# Supplementary note: side-chain swaps in a three-helix minibinder against a triatomine salivary lipocalin

The surface covered by the binder was mostly greasy. It was built from the helical N-terminal stretch of the target, rich in isoleucine, leucine and phenylalanine, and was bordered by strand residues and by loops carrying lysines and prolines. The target was a salivary lipocalin from Triatominae, the blood-feeding kissing bugs. The binder was a 78-residue minibinder with three helices. Structures and outcomes alike came from a structure prediction model, not from measurement, and real binding may differ.

Target sequence: MKTFIALTFIGILTYAYADIGSLNECKKPTPMDRFNATKFHSGTWFVTHVTNVTKPTECRTLATSKVGSNYIVEHDFTKGGKQGRLHCEAPQKTEKSLTFTCTFNGENIDKTIFIIMDTDYSDYALYYICSAITGANADRKPGDTVDNYLGARRTSGNTEIPDKLKSLTEGMEFKKCT

Starting binder sequence: GEEELERKAERASEDFLAGIPSAEEVQFAIDVLRELIRFLRADKEDNSAWIELLEEALRIFKKMREILKEYEDWLNNN

Predicted starting complex, target first:
Amino acid sequence: MKTFIALTFIGILTYAYADIGSLNECKKPTPMDRFNATKFHSGTWFVTHVTNVTKPTECRTLATSKVGSNYIVEHDFTKGGKQGRLHCEAPQKTEKSLTFTCTFNGENIDKTIFIIMDTDYSDYALYYICSAITGANADRKPGDTVDNYLGARRTSGNTEIPDKLKSLTEGMEFKKCT
Amino acid sequence: GEEELERKAERASEDFLAGIPSAEEVQFAIDVLRELIRFLRADKEDNSAWIELLEEALRIFKKMREILKEYEDWLNNN
Repeated sequence: MKTFIALTFIGILTYAYADIGSLNECKKPTPMDRFNATKFHSGTWFVTHVTNVTKPTECRTLATSKVGSNYIVEHDFTKGGKQGRLHCEAPQKTEKSLTFTCTFNGENIDKTIFIIMDTDYSDYALYYICSAITGANADRKPGDTVDNYLGARRTSGNTEIPDKLKSLTEGMEFKKCT
Repeated sequence: GEEELERKAERASEDFLAGIPSAEEVQFAIDVLRELIRFLRADKEDNSAWIELLEEALRIFKKMREILKEYEDWLNNN
């Protein structure tokens, strides 16, 4: 029994070491005040701009919801030539950020920190994600990080950056999603 | 006792499997790991190899807590 308990802690360490250690590589944009995650995670967001196109799935339509006390984000995803849906789920542990565990076909893909920088909930959002890769993926090793700044809208086809966000996005190399 | 320690260890595992844990959740795991080390030292069996390994693990858990605490402090102050 005591050996089983000891192995639990070694397993936790092996599982979590790269993920938590790589948080130092994430940027720390200023989060918005009084973010309402429940209001944000309803309906659809269309990502229109990103700073980093190394993950084309970032330029996708997000289906959002809340189930129990967990927030859900899903979008189209391709891994190893197989198409399907990435499923991301986060309990709310802080008021200012969410940490999603993302899976594809039952496999762990990444853990993603989500920080909302500004949103009106009804039209636009500007947010930052930083993902620690956890699953088997020939493209990246476990423990690698990938980050992005994203602009999203509630209405498809609206590709202008809102006037309200122009000062926050000044100097960003936003690229329009195609 | 040992059964209570097992329950606590299971809770710590669940905290880590649910995503990136909070600094407080890592502190809970640290506390349980300290309790385990004390238990192994008091045992009649020679657990010195296990204790050495778990002491190293404890140092790493403490580093993880500090990383998370710094991140959370930044979030709360911005």

In the starting model, all three binder helices lay against the target's N-terminal helices. Binder Leu5, Val32, Leu33, Leu36 and Phe61 packed around target Ile5 and Phe9, while binder Ile60, Met64 and Leu68 covered Leu13, Tyr17 and Ile20. Toward the end of the third helix, binder Tyr71 and Trp74 met target Lys28, Pro29, Ile113 and Ile115. Charge pairs sat at the rim: binder Glu25 with target Lys93, and binder Asp43 and Glu45 with target Lys2. Each mutant below was made from the best design so far and compared with it.

Mutant 1. The swap was tyrosine 71 to tryptophan, in the third helix of the binder. The modelled interaction got stronger, and the swap was carried forward. Tyr71 had packed on target Lys28 and Ile113; Trp71 kept both and reached Ile115 as well, a contact that binder Trp74 gave up. The larger aromatic surface probably suited this mix of isoleucines and a lysine side chain.

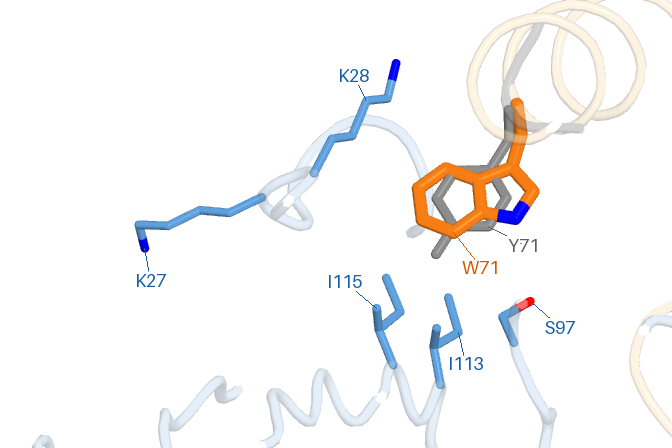
Close-up of tyrosine 71 to tryptophan, with the old side chain in gray, the new one in orange and target residues Lys27, Lys28, Ser97, Ile113 and Ile115 in blue. The close-ups each come from a single predicted structure, whose polar contacts are dashed; the description keeps to bonds found in a majority of the models.

Mutant 2. Phenylalanine 61 to leucine was the swap, in the middle of the third helix. Computed binding went down by a large margin, and the best design so far was kept. Phe61 had packed on target Phe9, Ile12 and Leu13. With leucine, the model could not settle on a reliable arrangement, so there were no new contacts to read. Losing the aromatic ring from a greasy pocket may have been the cause.

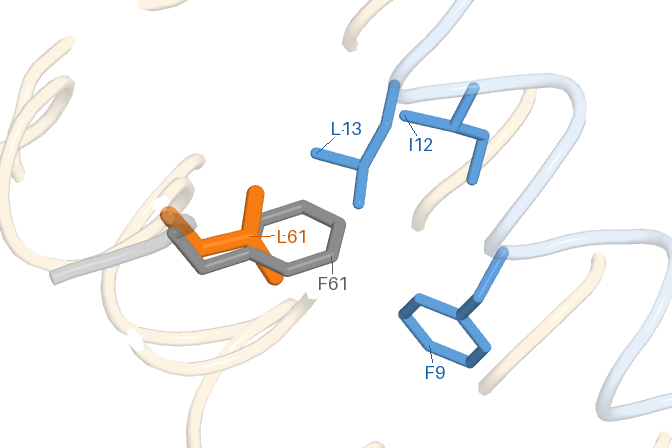
Close-up of phenylalanine 61 to leucine, with target residues Phe9, Ile12 and Leu13.

Mutant 3. Here alanine 29 to tryptophan was tested, in the second helix. The modelled interaction got much weaker, and the swap was dropped. Ala29 had only grazed target Phe9, and the tryptophan version gave no trustworthy complex. A likely reason is size: a very large side chain replaced a very small one close to the target.

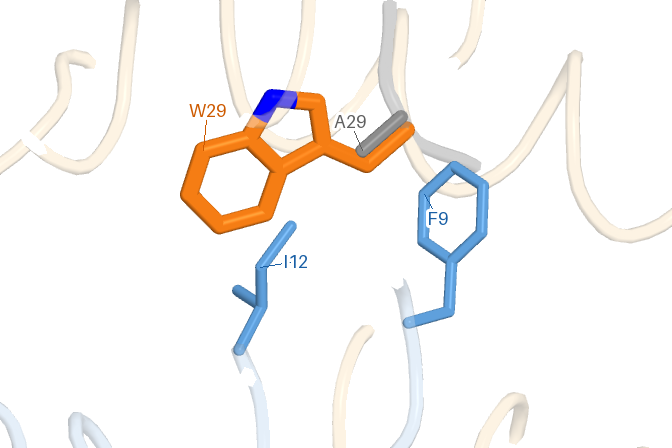
Close-up of alanine 29 to tryptophan, with target residues Phe9 and Ile12.

Mutant 4. Two swaps were made together, phenylalanine 61 to tyrosine and glutamate 70 to serine, both in the third helix. Computed binding stayed about level, and neither swap was kept. Tyr61 held the packing on target Phe9, Ile12 and Leu13, and its side chain added a hydrogen bond to the backbone of Phe9. Residue 70 lightly touched target Lys28 before and after. The contacts do not show why the added bond brought no gain, and the two swaps could have offset each other.

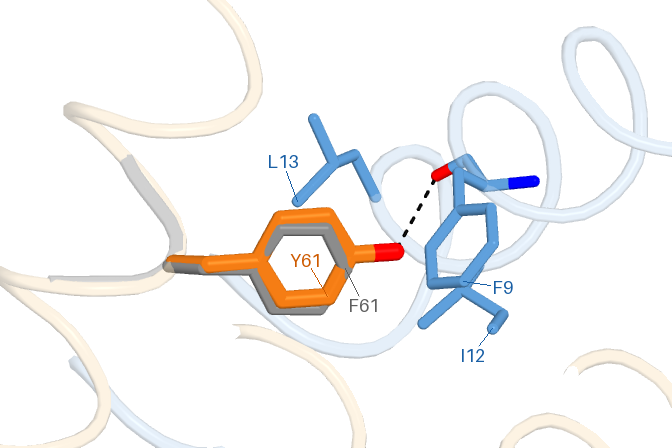
Close-up of phenylalanine 61 to tyrosine, with target residues Phe9, Ile12 and Leu13.

Mutant 5. Leucine 5 to glutamate, in the first helix, was combined with alanine 29 to methionine, in the second. The modelled interaction weakened greatly, so the best design so far stood. Leu5 had packed on target Ile5, and Ala29 had skimmed Phe9; the mutant had no dependable pose. Placing a negative charge against an isoleucine is unfavorable in general, but the pair was not separated, so the blame cannot be assigned.

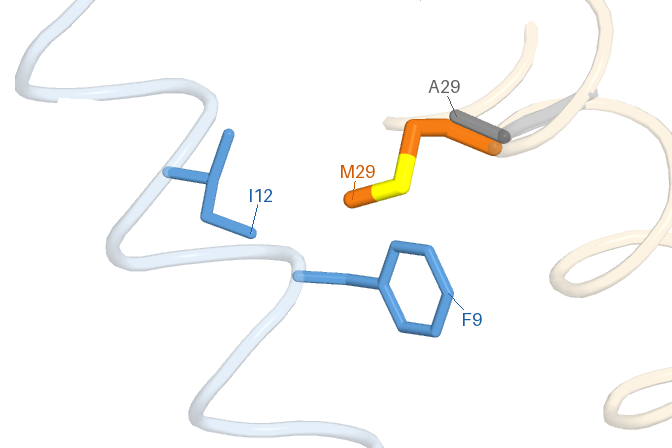
Close-up of alanine 29 to methionine, with target residues Phe9 and Ile12.

Mutant 6. Tryptophan 71 to threonine was the swap, at the position already altered in the third helix. Down went computed binding, and by a lot; tryptophan stayed. Trp71 had packed on target Lys28, Ile113 and Ile115, whereas the threonine version left the model without a convincing complex. Threonine is small and not aromatic, so it probably could not replace that broad contact.

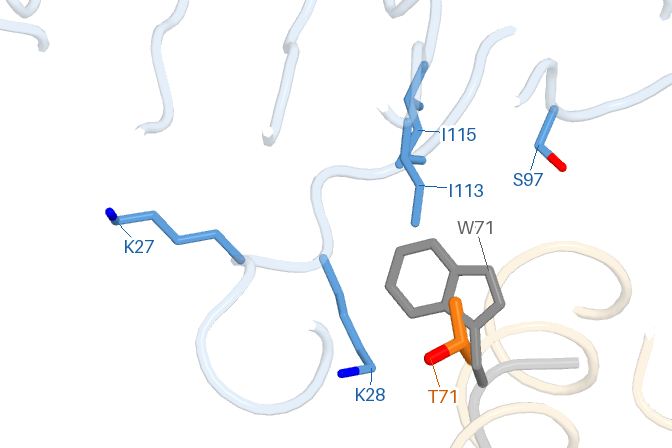
Close-up of tryptophan 71 to threonine, with target residues Lys27, Lys28, Ser97, Ile113 and Ile115.

Mutant 7. Aspartate 15 to serine, in the first helix, was paired with glutamate 25 to proline, in the second. The modelled interaction became far weaker, and both swaps were discarded. Glu25 had formed a salt bridge with target Lys93, and Asp15 had brushed the same lysine. No firm pose came back for the mutant. Removing two negative charges near a lysine may have hurt, as may proline's poor fit within a helix; the two cannot be told apart here.

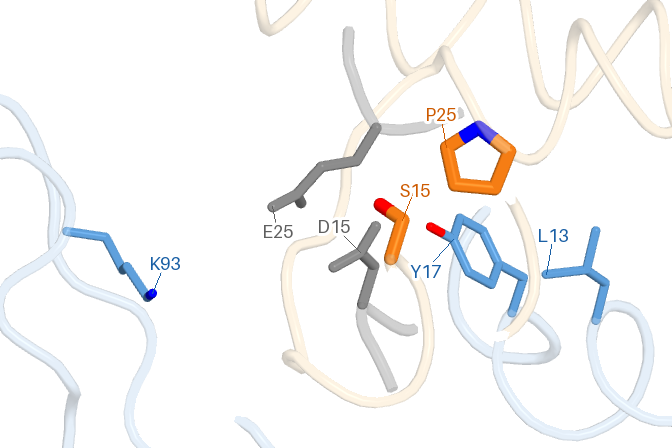
Close-up of aspartate 15 to serine and glutamate 25 to proline, with target residues Leu13, Tyr17 and Lys93.

Mutant 8. This one joined isoleucine 20 to glutamine, in the loop after the first helix, with tryptophan 50 to tyrosine, in the third helix. Computed binding went down, and the best design so far was unchanged. Residue 20 kept its backbone hydrogen bond to target Lys93 and its packing on Thr99, but lost Leu23. Tyr50 gained a hydrogen bond to Thr3 and gave up the packing of Trp50 on Thr3, Ala6 and Leu7. The shared trend was less greasy contact, a plausible reason, though the share of each swap is unknown.

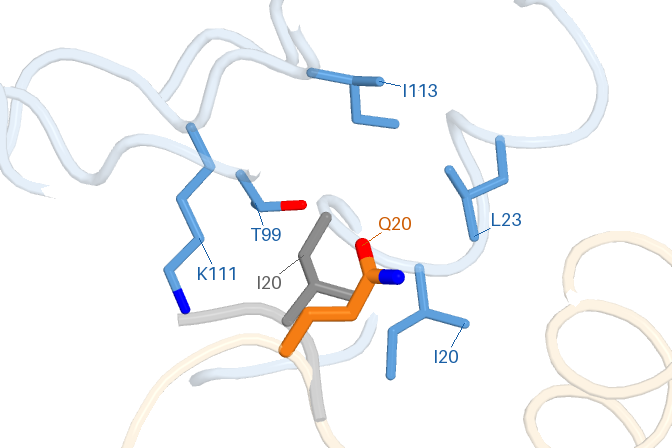
Close-up of isoleucine 20 to glutamine, with target residues Ile20, Leu23, Thr99, Lys111 and Ile113.

Mutant 9. Alanine 12 to proline, in the first helix, came with leucine 75 to alanine, near the end of the third. The modelled interaction got much weaker, and neither swap was retained. Ala12 had lightly touched target Phe9 and Ile12, and the backbone of Leu75 had hydrogen-bonded to Lys96. The mutant produced no reliable pose. Proline tends to disturb helices, which may have contributed, but this pair alone could not show which swap mattered.

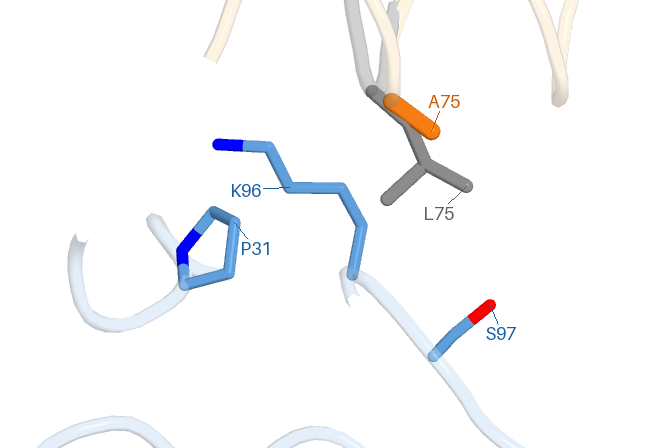
Close-up of leucine 75 to alanine, with target residues Pro31, Lys96 and Ser97.

Mutant 10. Serine 13 to asparagine and leucine 17 to lysine were made together, both in the first helix. Computed binding went up, and both swaps were carried forward. Ser13 had packed on target Ile12; Asn13 also packed on Thr8 and hydrogen-bonded to Tyr15 through both its side chain and its backbone. Lys17 still packed on Tyr15, as Leu17 had, and binder Phe16 now touched that tyrosine too. The new polar contacts of Asn13 are a likely source of the gain, but the swaps were never tested apart.

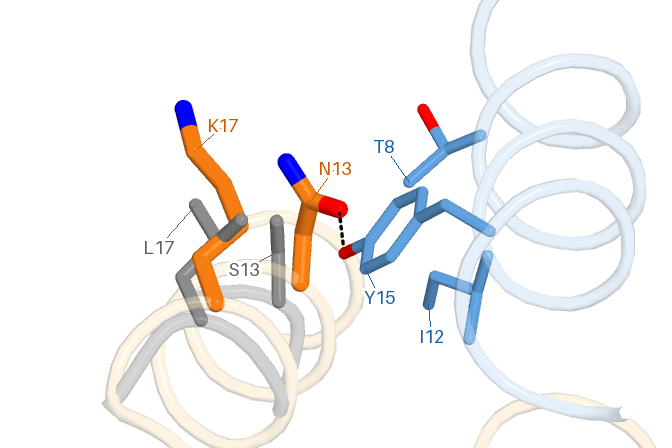
Close-up of serine 13 to asparagine and leucine 17 to lysine, with target residues Thr8, Ile12 and Tyr15.

Mutant 11. The swap was tryptophan 74 to tyrosine, late in the third helix. The modelled interaction got much stronger, and tyrosine 74 joined the best design so far. The packing on target Lys28, Pro29, Pro31 and Ile115 was all retained, and the tyrosine side chain added a hydrogen bond to the backbone of Pro29. That bond, made without giving up any listed packing, probably explains at least part of the gain.

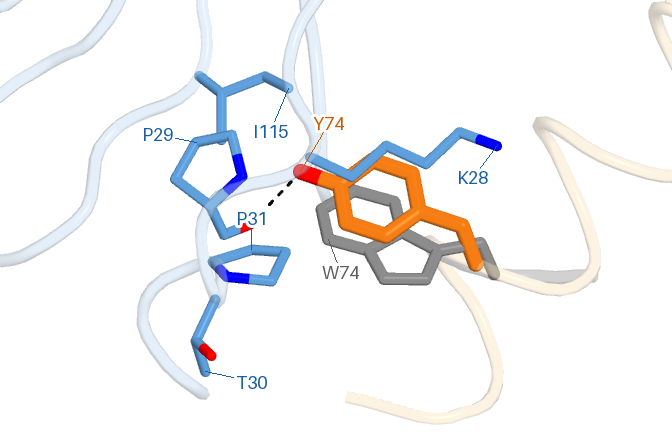
Close-up of tryptophan 74 to tyrosine, with target residues Lys28, Pro29, Thr30, Pro31 and Ile115.

Mutant 12. Phenylalanine 61 to isoleucine returned to the middle of the third helix. Computed binding fell sharply, and phenylalanine was kept. Ile61 held only target Leu13, losing Phe9 and Ile12. Elsewhere, binder Asn13 lost its hydrogen bonds to Tyr15. The smaller, non-aromatic side chain probably filled this site poorly, in line with the leucine result.

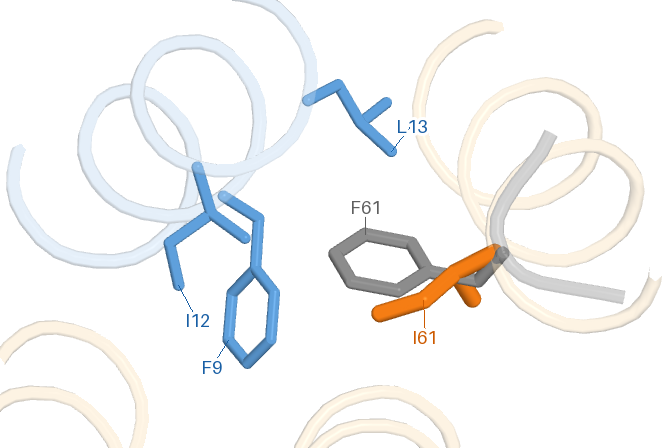
Close-up of phenylalanine 61 to isoleucine, with target residues Phe9, Ile12 and Leu13.

Mutant 13. Leucine 36 to arginine, in the second helix, was combined with tyrosine 74 to tryptophan, in the third. The modelled interaction got far weaker, and both swaps were rejected. Arg36 kept target Ile5, lost Ala6 and hydrogen-bonded to the backbone of Lys2. Trp74 kept the packing of Tyr74 but not its hydrogen bond to Pro29. Since undoing tyrosine 74 would by itself be expected to cost a great deal, the effect of arginine 36 remains unclear.

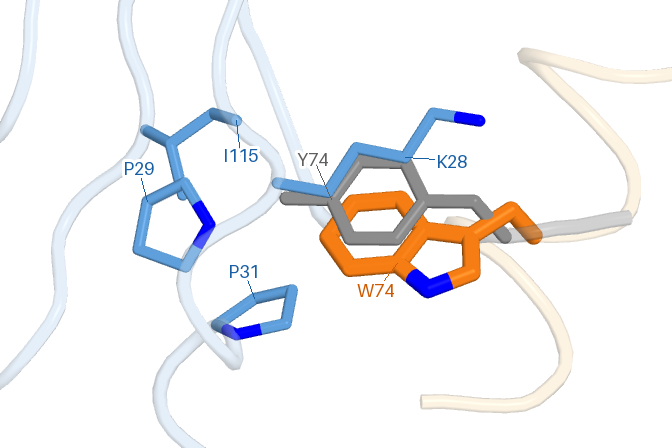
Close-up of tyrosine 74 to tryptophan, with target residues Lys28, Pro29, Pro31 and Ile115.

Mutant 14. Leucine 53 to phenylalanine was tested in the third helix. Computed binding dropped heavily, leaving the best design so far in place. Residue 53 packed on target Ile10 before and after, and the other changes were small: binder Glu2 gained Lys2, and Phe16 lost Ile20. These contacts do not account for so large a fall. The extra bulk of phenylalanine may have been hard to accommodate.

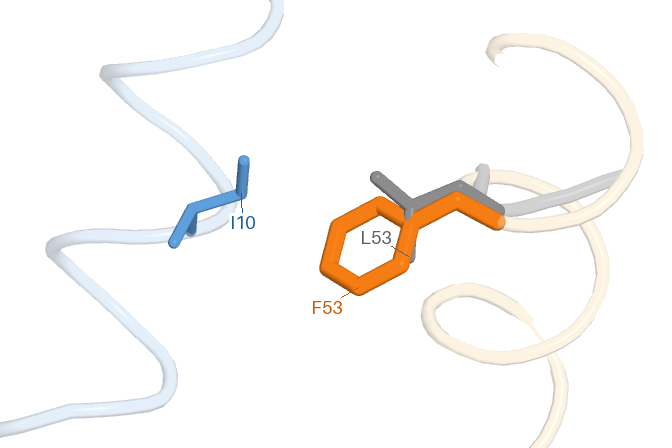
Close-up of leucine 53 to phenylalanine, with target residue Ile10.

Mutant 15. Alanine 12 to proline was made alone, in the first helix. The modelled interaction weakened by a large margin, and alanine remained. Pro12 packed on target Ile12, but nearby first-helix contacts disappeared: Glu2 with Met1, Leu5 with Ile5, and Ala9 with Phe9. Proline cannot supply the usual backbone hydrogen bond within a helix, so a disturbed first helix is a reasonable inference.

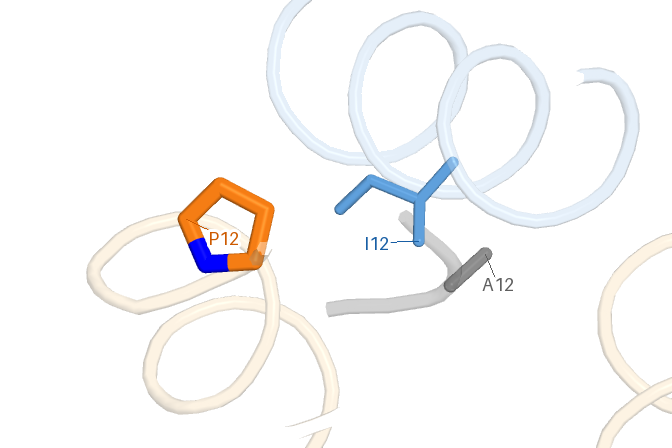
Close-up of alanine 12 to proline, with the old binder laid onto the new pose and target residue Ile12.

Mutant 16. Alanine 9 to glycine was the swap, also in the first helix. Computed binding went down, and the swap was not adopted. Ala9 had packed on target Phe9, while Gly9 merely skimmed it and Thr8. Binder Ala12 picked up packing on Phe9 without making good the loss. Glycine has no side chain to offer a greasy surface, which probably explains the result.

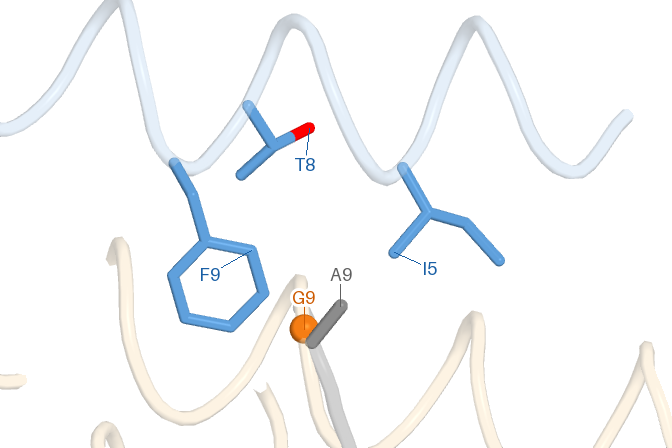
Close-up of alanine 9 to glycine, with target residues Ile5, Thr8 and Phe9.

Mutant 17. Tyrosine 74 to phenylalanine was tried in the third helix. The modelled interaction got weaker, and tyrosine was kept. Phe74 packed on the same target residues, Lys28, Pro29, Pro31 and Ile115, but the hydrogen bond to the backbone of Pro29 was gone. Because the two side chains differ only by a hydroxyl group, the loss probably reflected that missing bond.

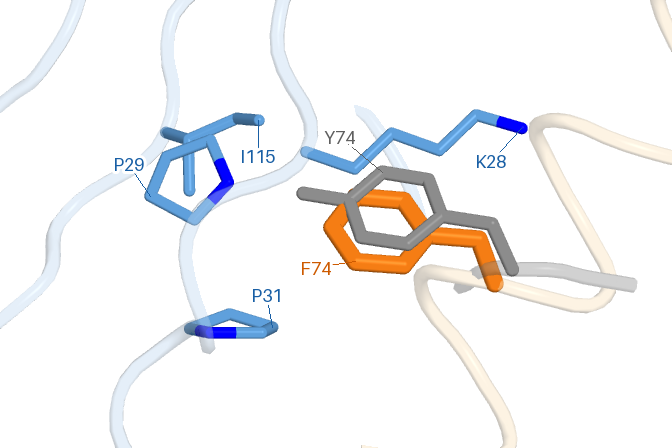
Close-up of tyrosine 74 to phenylalanine, with target residues Lys28, Pro29, Pro31 and Ile115.

The overall best was therefore mutant 11, which carried asparagine 13, lysine 17, tryptophan 71 and tyrosine 74. Its computed binding was far above that of the starting design, and its interface was predicted with confidence.

Final binder sequence: GEEELERKAERANEDFKAGIPSAEEVQFAIDVLRELIRFLRADKEDNSAWIELLEEALRIFKKMREILKEWEDYLNNN

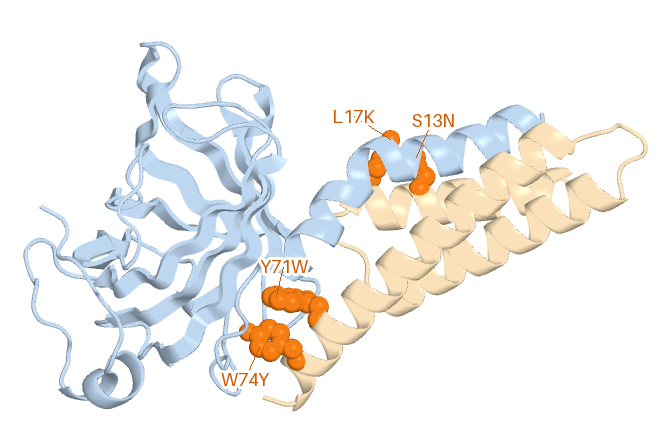
The whole final complex, with the target in pale blue, the binder in pale orange and the side chains that differ from the start as orange spheres.

## What this target wanted from a binder

The predictions favored a greasy, closely fitted core with a few well-placed polar groups at its edge. At binder position 61, against target Phe9, Ile12 and Leu13, an aromatic ring was needed: leucine and isoleucine both fell far short, while tyrosine, tested alongside a swap at position 70, held level. Position 71, facing Lys28, Ile113 and Ile115, favored tryptophan over tyrosine, and threonine did badly. Position 74 favored tyrosine, which combined packing on Lys28, Pro29, Pro31 and Ile115 with a hydrogen bond to Pro29; phenylalanine lost some predicted strength and tryptophan much more.

Small or medium side chains suited the tighter places. Alanine was preferred to glycine at position 9, to proline at 12 and to tryptophan at 29, and leucine to phenylalanine at 53. Near target Tyr15, asparagine 13 with lysine 17 was favorable as a pair, with the credit still shared.

Other lessons are more tentative, because swaps came together. The results were consistent with keeping acidic residues near Lys93, and greasy ones at positions 5, 20, 36 and 50. What the predictions spoke against most clearly was proline at position 12 of the first helix, added bulk at positions 29 and 53, and the loss of aromatic rings at 61 and 71.